Side-chain changes in a minibinder against an AsnC family transcriptional regulator

This site on an AsnC family transcriptional regulator posed a mixed chemical problem. It combined a β-strand edge, whose backbone offered hydrogen bonds, with neighboring helices and loops where nonpolar, polar and charged groups lay close together. A binder had to cover the greasy surface without leaving buried polar groups unpaired.

Target sequence: MSNQALAERVHTSPPTCLRRVKRLHDAGLIERQVAILNPQRMAEVIGHGLTAIVEITLDRQDTGALEMFEARVADDFSVQQCYRVSPGPDFCLVVHAKDMPDYQAITQRLFTSDANVRNVKAFFSVKRSKFGAELPLR

Starting binder, 64 residues: HSEKEAEQIKEQIKELVKLMQKSKDPKESRKLWEELLKLAEGYNVSITIDNFSIEVEVEPEKEN

Folding the sequences together gives this model.
């Protein structure tokens, strides 16, 4: 949502909205700000890329093992999201790779190399029909 | 689109995924993925890879 559109909803000017966004950031209410790139335009420049929804099952599922896995993936830029889930697999990840060789390298360094990872099941995205991070505040 | 056409597309996509997994050339892999996306047009396609298998499902899209 642009500052102009927000200003119209709260009956205030764009410069005032910028000051209010800064105050939210300073108060810790905004975790971070990111740009969402246009995937069709980026595909024209660097190709489409591969996004996979990856289910991970561990052999040992104690709290320490879960936290070690989470720490391992937290440092890897190819892992966009990591969720601890149940029942079924232990984690659900969103992984982005440039191509299949890159995806195979990601799985080798994060999953295959980890003796505690029992199963890796990937669902490859062929179409991203909706993407968002907005909170439904109603 | 028909079930027979969907089954033919399914086998083509499955073969493309196998070629992508064997390819070590990023340019070749990207071309194979682009080909797969073109074949998937007009169908509902799912691609699942686990430790043991490649599963591809293809169904025609429903028309409004």
């Amino acid at each position: 949502m642009s500052n102009q559109a927000l200003a119209e909803r709260v009956h205030t000017s764009p410069p005032t909205c910028l000051r209010r966004v800064k105050r939210l950031h300073d108060a810790g209410l905004i975790e971070r700000q990111v740009a969402i790139l246009n995937p069709q335009r980026m595909a024209e420049v660097i190709g489409h890329g591969l996004t996979a929804i990856v289910e991970i099952t561990l052999d040992r599922q104690d709290t320490g093992a879960l936290e070690m896995f989470e720490a391992r993936v937290a440092d890897d830029f190819s892992v966009q999201q990591c969720y601890r889930v149940s029942p079924g697999p232990d984690f659900c990840l969103v992984v982005h790779a440039k191509d299949m060789p890159d995806y195979q390298a990601i799985t080798q360094r994060l999953f295959t190399s980890d003796a505690n990872v029992r199963n890796v099941k990937a669902f490859f995205s062929v179409k991203r029909s909706k993407f968002g991070a907005e909170l439904p505040l109603r | 689109h028909s079930e027979k056409e969907a089954e033919q597309i399914k086998e083509q996509i499955k073969e493309l995924v196998k070629l992508m997994q064997k390819s070590k050339d990023p340019k070749e892999s990207r071309k194979l993925w682009e080909e797969l996306l073109k074949l998937a047009e007009g169908y509902n396609v799912s691609i699942t890879i686990d430790n043991f298998s490649i599963e591809v499902e293809v169904e025609p899209e429903k028309e409004n």

All structures and effects were computed, not measured, with each effect coming from a comparison of predicted interfaces. Every mutant was made from, and compared with, the best design up to that point, called the working design. Residues belong to the binder unless marked as the target's.

1. D50N+N51I was strongly disfavored by the calculation. D50, on the first strand, had rested against target K121, while N51 in the following loop had hydrogen-bonded to target N119 and the backbone of target R118 and V120. The mutant could not be placed reliably on the target. An isoleucine side chain cannot make those bonds, a plausible cause, although the two changes were not separated.

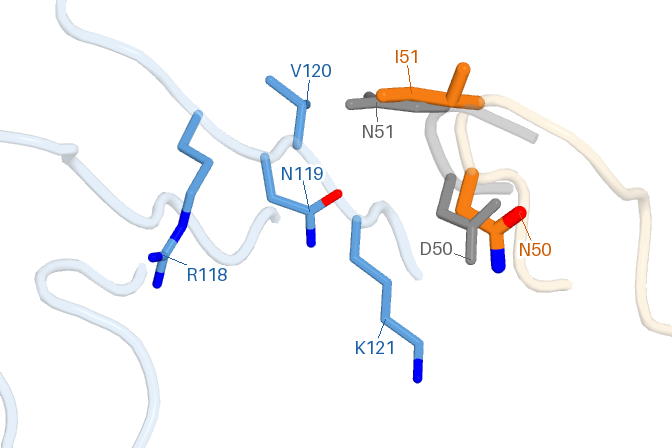
D50N+N51I near target R118, N119, V120 and K121, with old side chains in gray, new ones in orange and target residues in blue. Throughout, dashed lines are the polar contacts of just the one model drawn; the description keeps to bonds found in a majority of the models.

2. With W33Y, computed binding went down sharply. W33, on the second helix, had lain against target L50 and hydrogen-bonded to the backbone of target G49. Tyrosine left the model without a dependable arrangement of the complex. It is also aromatic and can donate a hydrogen bond, but its shape probably could not serve both contacts as the indole did.

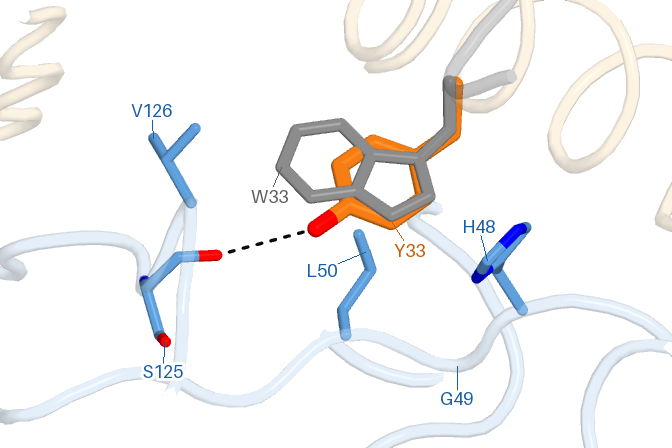
W33Y beside target H48, G49, L50, S125 and V126.

3. L37F made the design less likely to bind, by the model. The leucine, one turn further along the second helix, had fitted against target H48 and V126. With phenylalanine the binder's position became uncertain, suggesting that a rigid ring suited this space poorly.

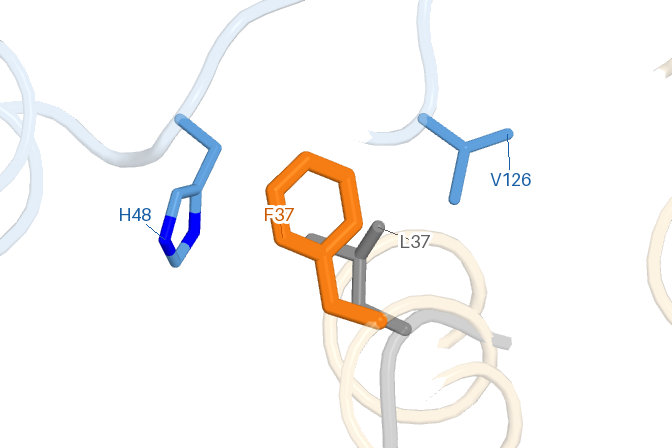
L37F with target H48 and V126.

4. K24A left computed binding essentially unchanged. This loop residue only grazed target P101, whether lysine or alanine, so its long, charged side chain apparently added little. Q21 picked up a contact with target M100 to no evident benefit, and the starting sequence remained the working design.

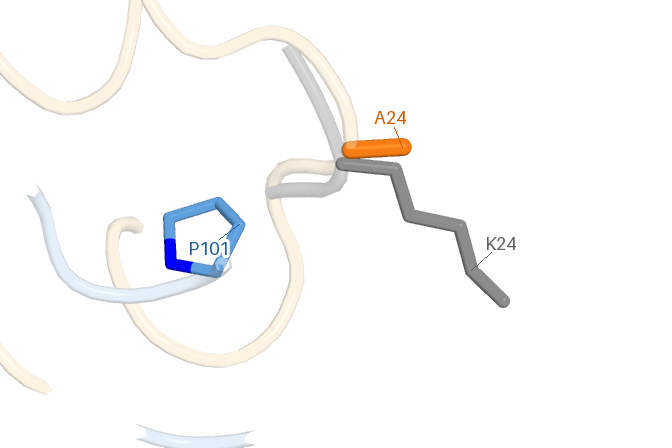
K24A next to target P101.

5. The predicted effect of T48V was positive. Both side chains sat on the first strand against target K121 and F123. Valine has nearly the shape of threonine, with a methyl in place of the hydroxyl, and probably better matched the aromatic ring and the hydrocarbon stem of the lysine. Although M20 lost its contact with target L50, T48V entered the working design.

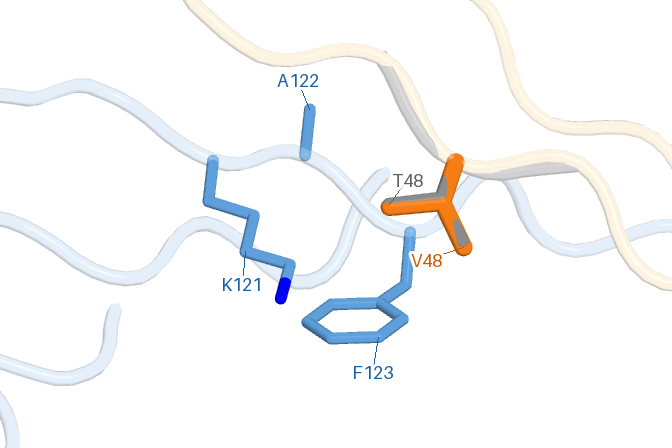
T48V alongside target K121, A122 and F123.

6. The calculation heavily disfavored A40L. The alanine, on the second helix, had only brushed target V126, and with leucine no trustworthy complex emerged. A light contact need not mean spare room: the larger side chain may have crowded the target or the binder's own fold.

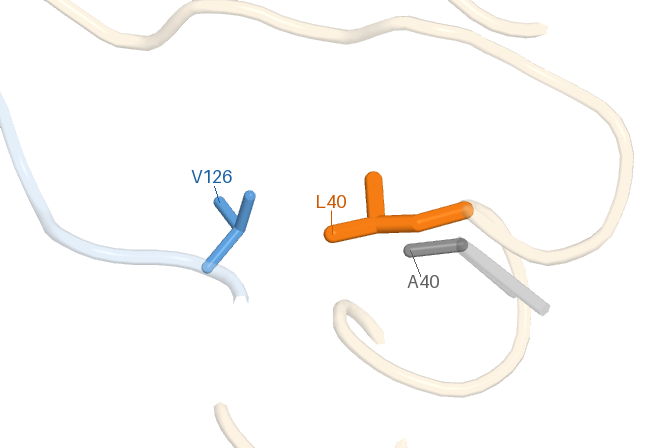
A40L near target V126.

7. N51L lowered computed binding. Leucine leaned on target V120 but gave up the asparagine's hydrogen bonds to target N119 and the backbone of target R118 and V120. Contacts gained by M20 with target L50 and by Q21 with target M100 did not compensate. Made alone, this change pointed to the value of polar bonding at this loop position.

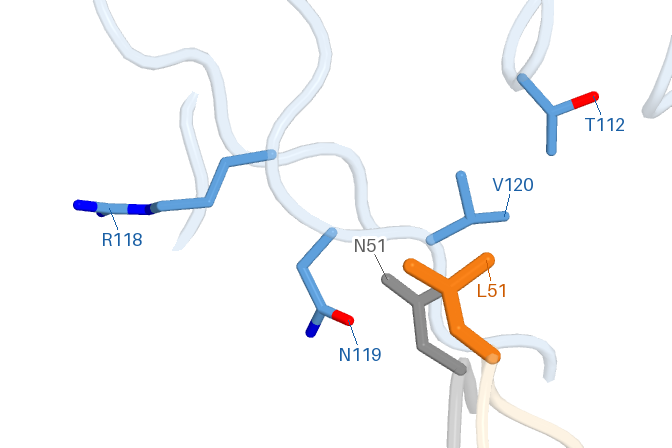
N51L among target T112, R118, N119 and V120.

8. For L37M, the predicted effect was negative. Methionine still reached target V126 but no longer met target H48, and nearby W33 lost its hydrogen bond to the backbone of target G49. Together with the phenylalanine result, this suggested that leucine's branched shape mattered beyond its being nonpolar.

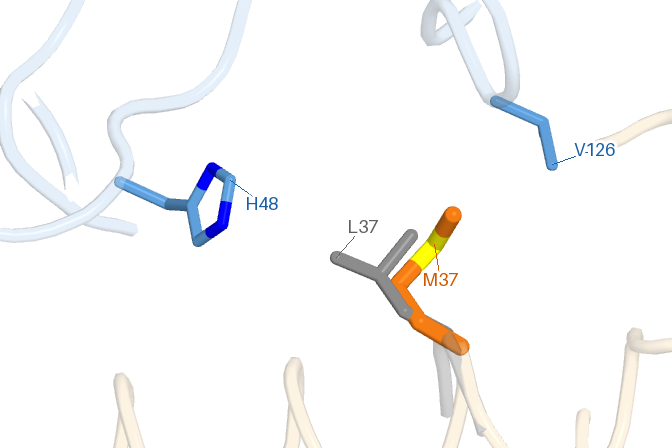
L37M beside target H48 and V126.

9. V48I+I49F was less likely to bind, by the model. I48 stayed against target K121 and F123. F49 kept the backbone pairing with target A122 and the contact with target F124, and also reached target M100. Meanwhile N51 exchanged its bond to the backbone of target R118 for a main-chain pairing with target V120. Added bulk may have strained the strand, but the contacts did not clearly explain the decline.

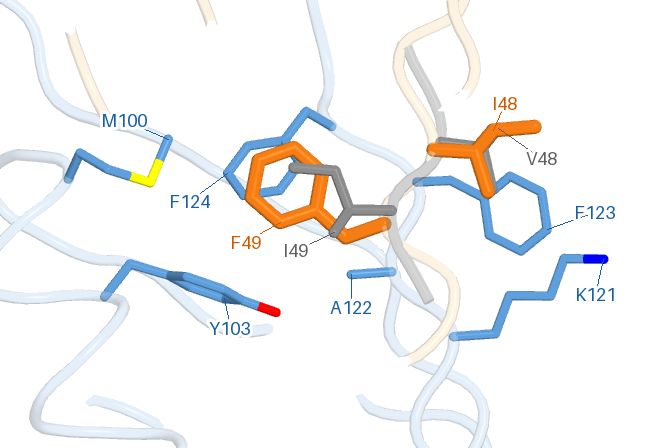
V48I+I49F with target M100, Y103 and K121 through F124.

10. S23T+I49D was favored by the calculation. Loop position 23 hardly met target P101 before or after. D49 retained the backbone pairing with target A122, but its side chain left target F124 to lie against target Y103 and hydrogen-bond to it, a natural match of carboxylate and phenol. N51 gained a main-chain bond with target V120, F52 met target T107, and I54 met target M100. In exchange, Q21 lost its bond to target Q104, and S29 its contacts with target M100 and P101. This mutant alone could not divide the credit, and both changes were carried forward.

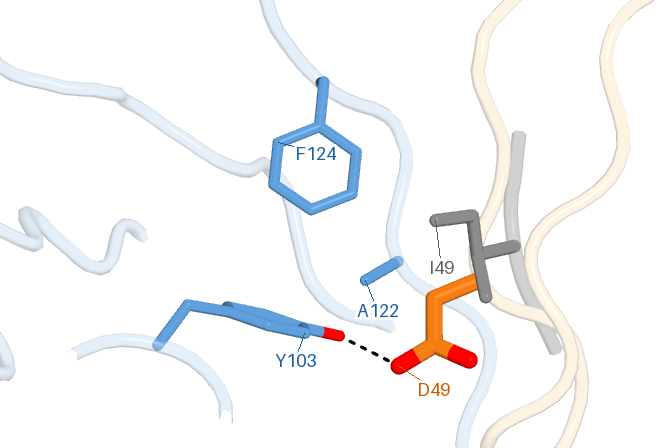
I49D with target Y103, A122 and F124.

11. Computed binding went up with P26G. The proline, early in the second helix, had made no consistent target contact, and glycine only skimmed target D99. The gains lay elsewhere: hydrogen bonds returned between the Q21 backbone and target Q104 and between S29 and the backbone of target M100, and R30 formed a salt bridge with target D99. Removing the rigid ring may have let the helix settle better. P26G joined the working design.

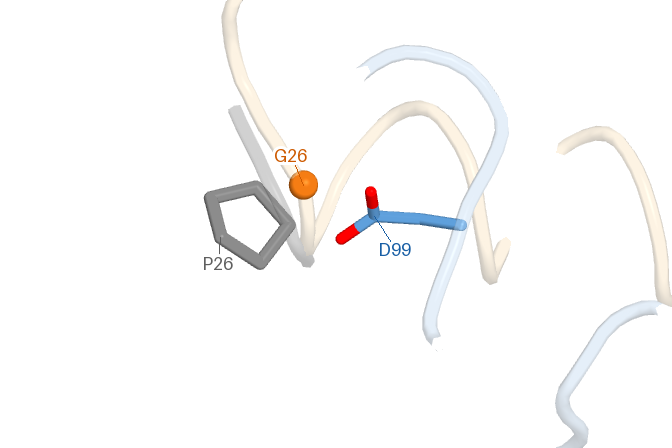
P26G near target D99, with the old binder laid onto the new pose.

12. D49G+N51R had a large negative predicted effect. G49 preserved the backbone pairing with target A122 but had no side chain for target Y103. R51 bonded to the backbone of target V117 in place of target N119 and V120, and F52 came away from target T107 and V120. A new contact between I47 and target V126 did not offset these losses, to which either change could have contributed.

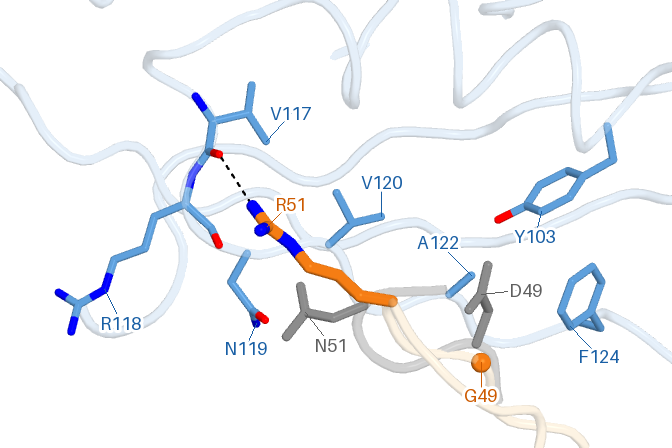
D49G+N51R among target Y103, V117 through V120, A122 and F124.

13. By the model, R30K+N51Q was far less likely to bind. K30 kept the hydrogen bond to the backbone of target I46 and touched target K98 and D99, but lacked arginine's salt bridge to target D99 and contact with target G47. Q51 still bonded to the backbone of target V120, yet lost the main-chain pairing there and the hydrogen bond to target N119. D49 also parted from target Y103 and F52 from target T107, while V45 and I47 gained target V126. Two conservative changes together seemed to upset the polar geometry.

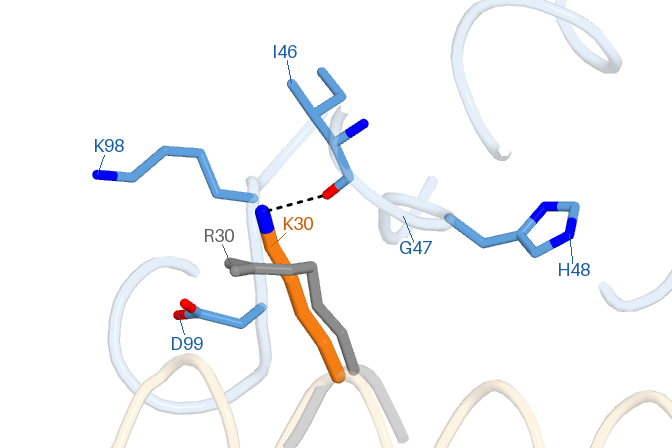
R30K near target I46, G47, H48, K98 and D99.

14. L37Y+F52I sent computed binding steeply down. L37 had been touching target V126, and F52 had covered target T107 and V120. No convincing placement was found for the mutant. A ring at position 37 had already fared poorly, so tyrosine was a reasonable suspect, but losing the ring at 52 may also have mattered.

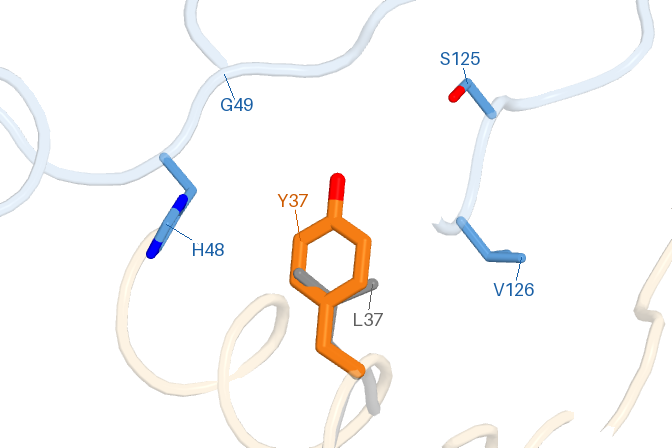
L37Y with target H48, G49, S125 and V126, the mutant laid onto the earlier design's pose.

15. D49I was disfavored by the calculation. Restoring isoleucine kept the backbone pairing with target A122 and recovered target F124, at the cost of the contacts with target Y103. N51 traded its main-chain pairing with target V120 for a bond to the backbone of target R118, D50 met target K121, and F52 lost target T107 and V120. This reversal isolated position 49 and supported a benefit from aspartate itself, perhaps partly through positioning the adjacent loop.

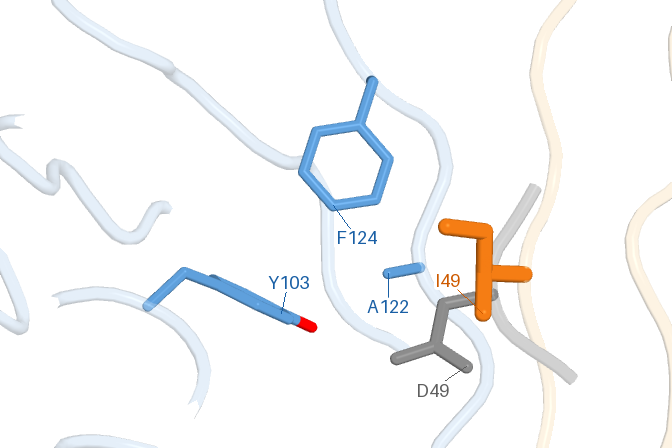
D49I beside target Y103, A122 and F124.

16. The predicted effect of I47L+F52S was negative. L47 held the backbone pairing and side-chain contact with target F124 and added target V126, whereas S52 found no lasting partner in place of target T107 and V120. Elsewhere S29 gained target P101 and M20 lost target L50. Loss of the aromatic cover seemed the likelier cause, though neither change was tested alone.

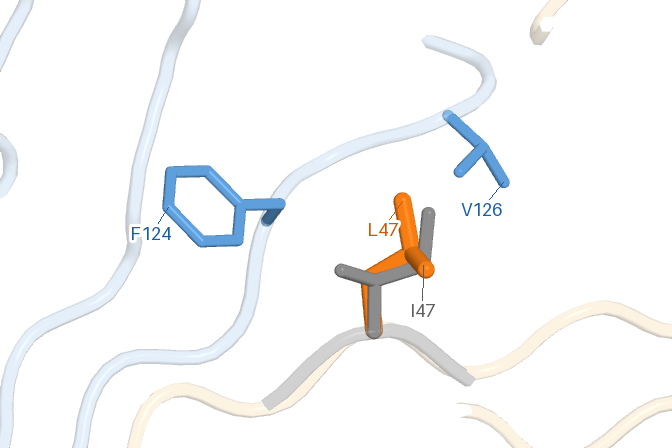
I47L with target F124 and V126.

17. M20I reduced computed binding. From the first helix, methionine had spanned target L50 and M100, while isoleucine reached only the latter. The hydrogen bonds from Q21 to target Q104 and from W33 to target G49 also disappeared, despite added contact of R30 with target D99 and of W33 with target F124. The shorter, β-branched side chain probably lacked the necessary reach.

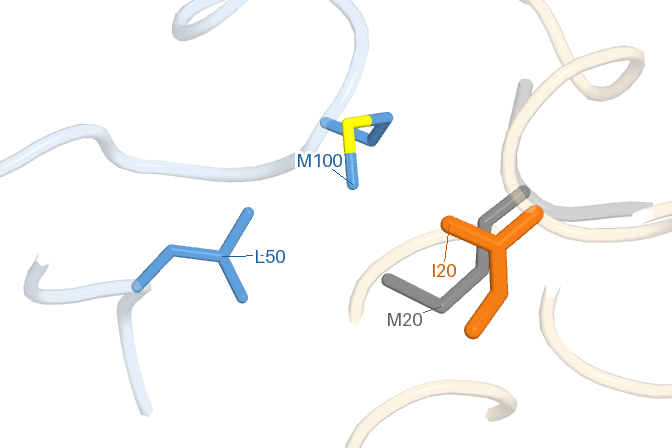
M20I near target L50 and M100.

18. The calculation strongly disfavored S29V+L37M. On the second helix, S29 had hydrogen-bonded to the backbone of target M100 and L37 had rested on target V126. The mutant's binding geometry could not be predicted with confidence. L37M alone had been less damaging in an earlier working design, so replacing the serine hydroxyl probably added to the harm.

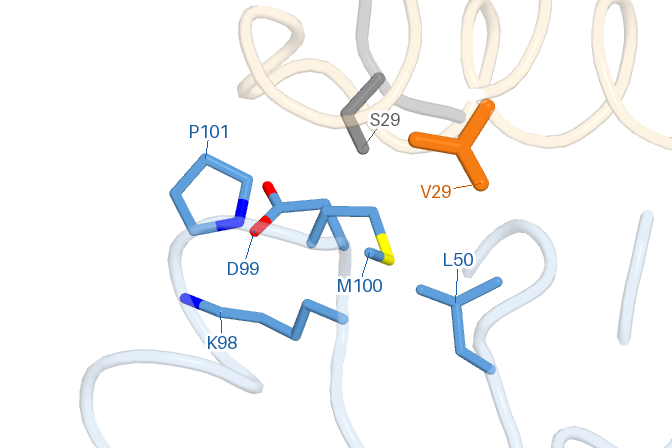
S29V among target L50, K98, D99, M100 and P101.

19. I47T left the design much less likely to bind, by the model. I47 had engaged target F124 through both backbone and side chain, and with threonine the model settled on no reliable complex. Threonine is comfortable in strands, so the likelier problem was a smaller, polar side chain against a nonpolar surface.

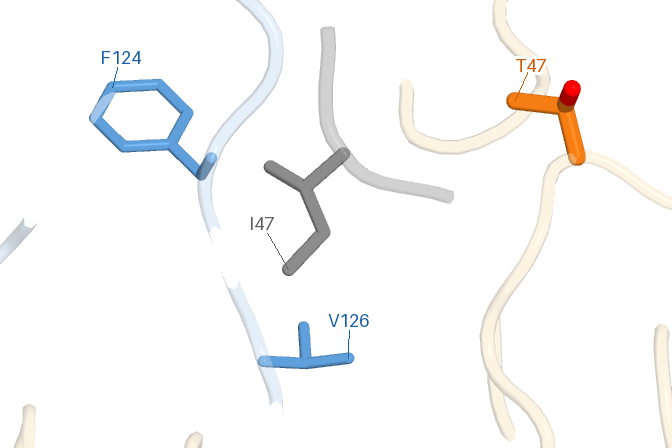
I47T with target F124 and V126, the mutant laid onto the earlier design's pose.

The best design overall was the working design reached with mutant 11. It carried S23T+P26G+T48V+I49D, and its computed binding was far above that of the start, with a confidently predicted interface.

Final sequence: HSEKEAEQIKEQIKELVKLMQKTKDGKESRKLWEELLKLAEGYNVSIVDDNFSIEVEVEPEKEN

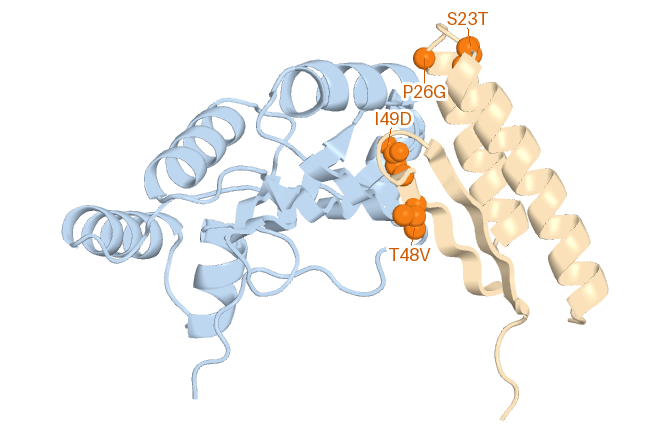
The whole final complex, with the target in pale blue, the binder in pale orange and side chains that differ from the start as orange spheres.

The predictions favored a binder that paired a strand with the target's strand edge, joining the backbones of I47, D49 and N51 to target F124, A122 and V120, respectively. Along that strand, they preferred a sizeable nonpolar side chain at 47, valine at 48 against target K121 and F123, and aspartate at 49 for target Y103. In the adjoining loop, asparagine at 51 supplied hydrogen bonds to target N119 and V120. Phenylalanine at 52 covered target T107 and V120, although it was only ever changed alongside another residue.

On the helices, the favored design had methionine at 20 across target L50 and M100, tryptophan at 33 for target G49 and L50, and leucine at 37 against target V126. Polar links from Q21, S29 and R30 to target Q104, M100 and D99 completed this side, apparently helped by glycine in place of proline at 26.

The calculations argued against extra bulk at 40, a ring or methionine at 37, a small polar residue at 47, and a nonpolar one at 49 or 51. They also warned against assuming that similar residues were interchangeable at 20 and 33, where the target appeared to select for reach and shape as well as chemical class.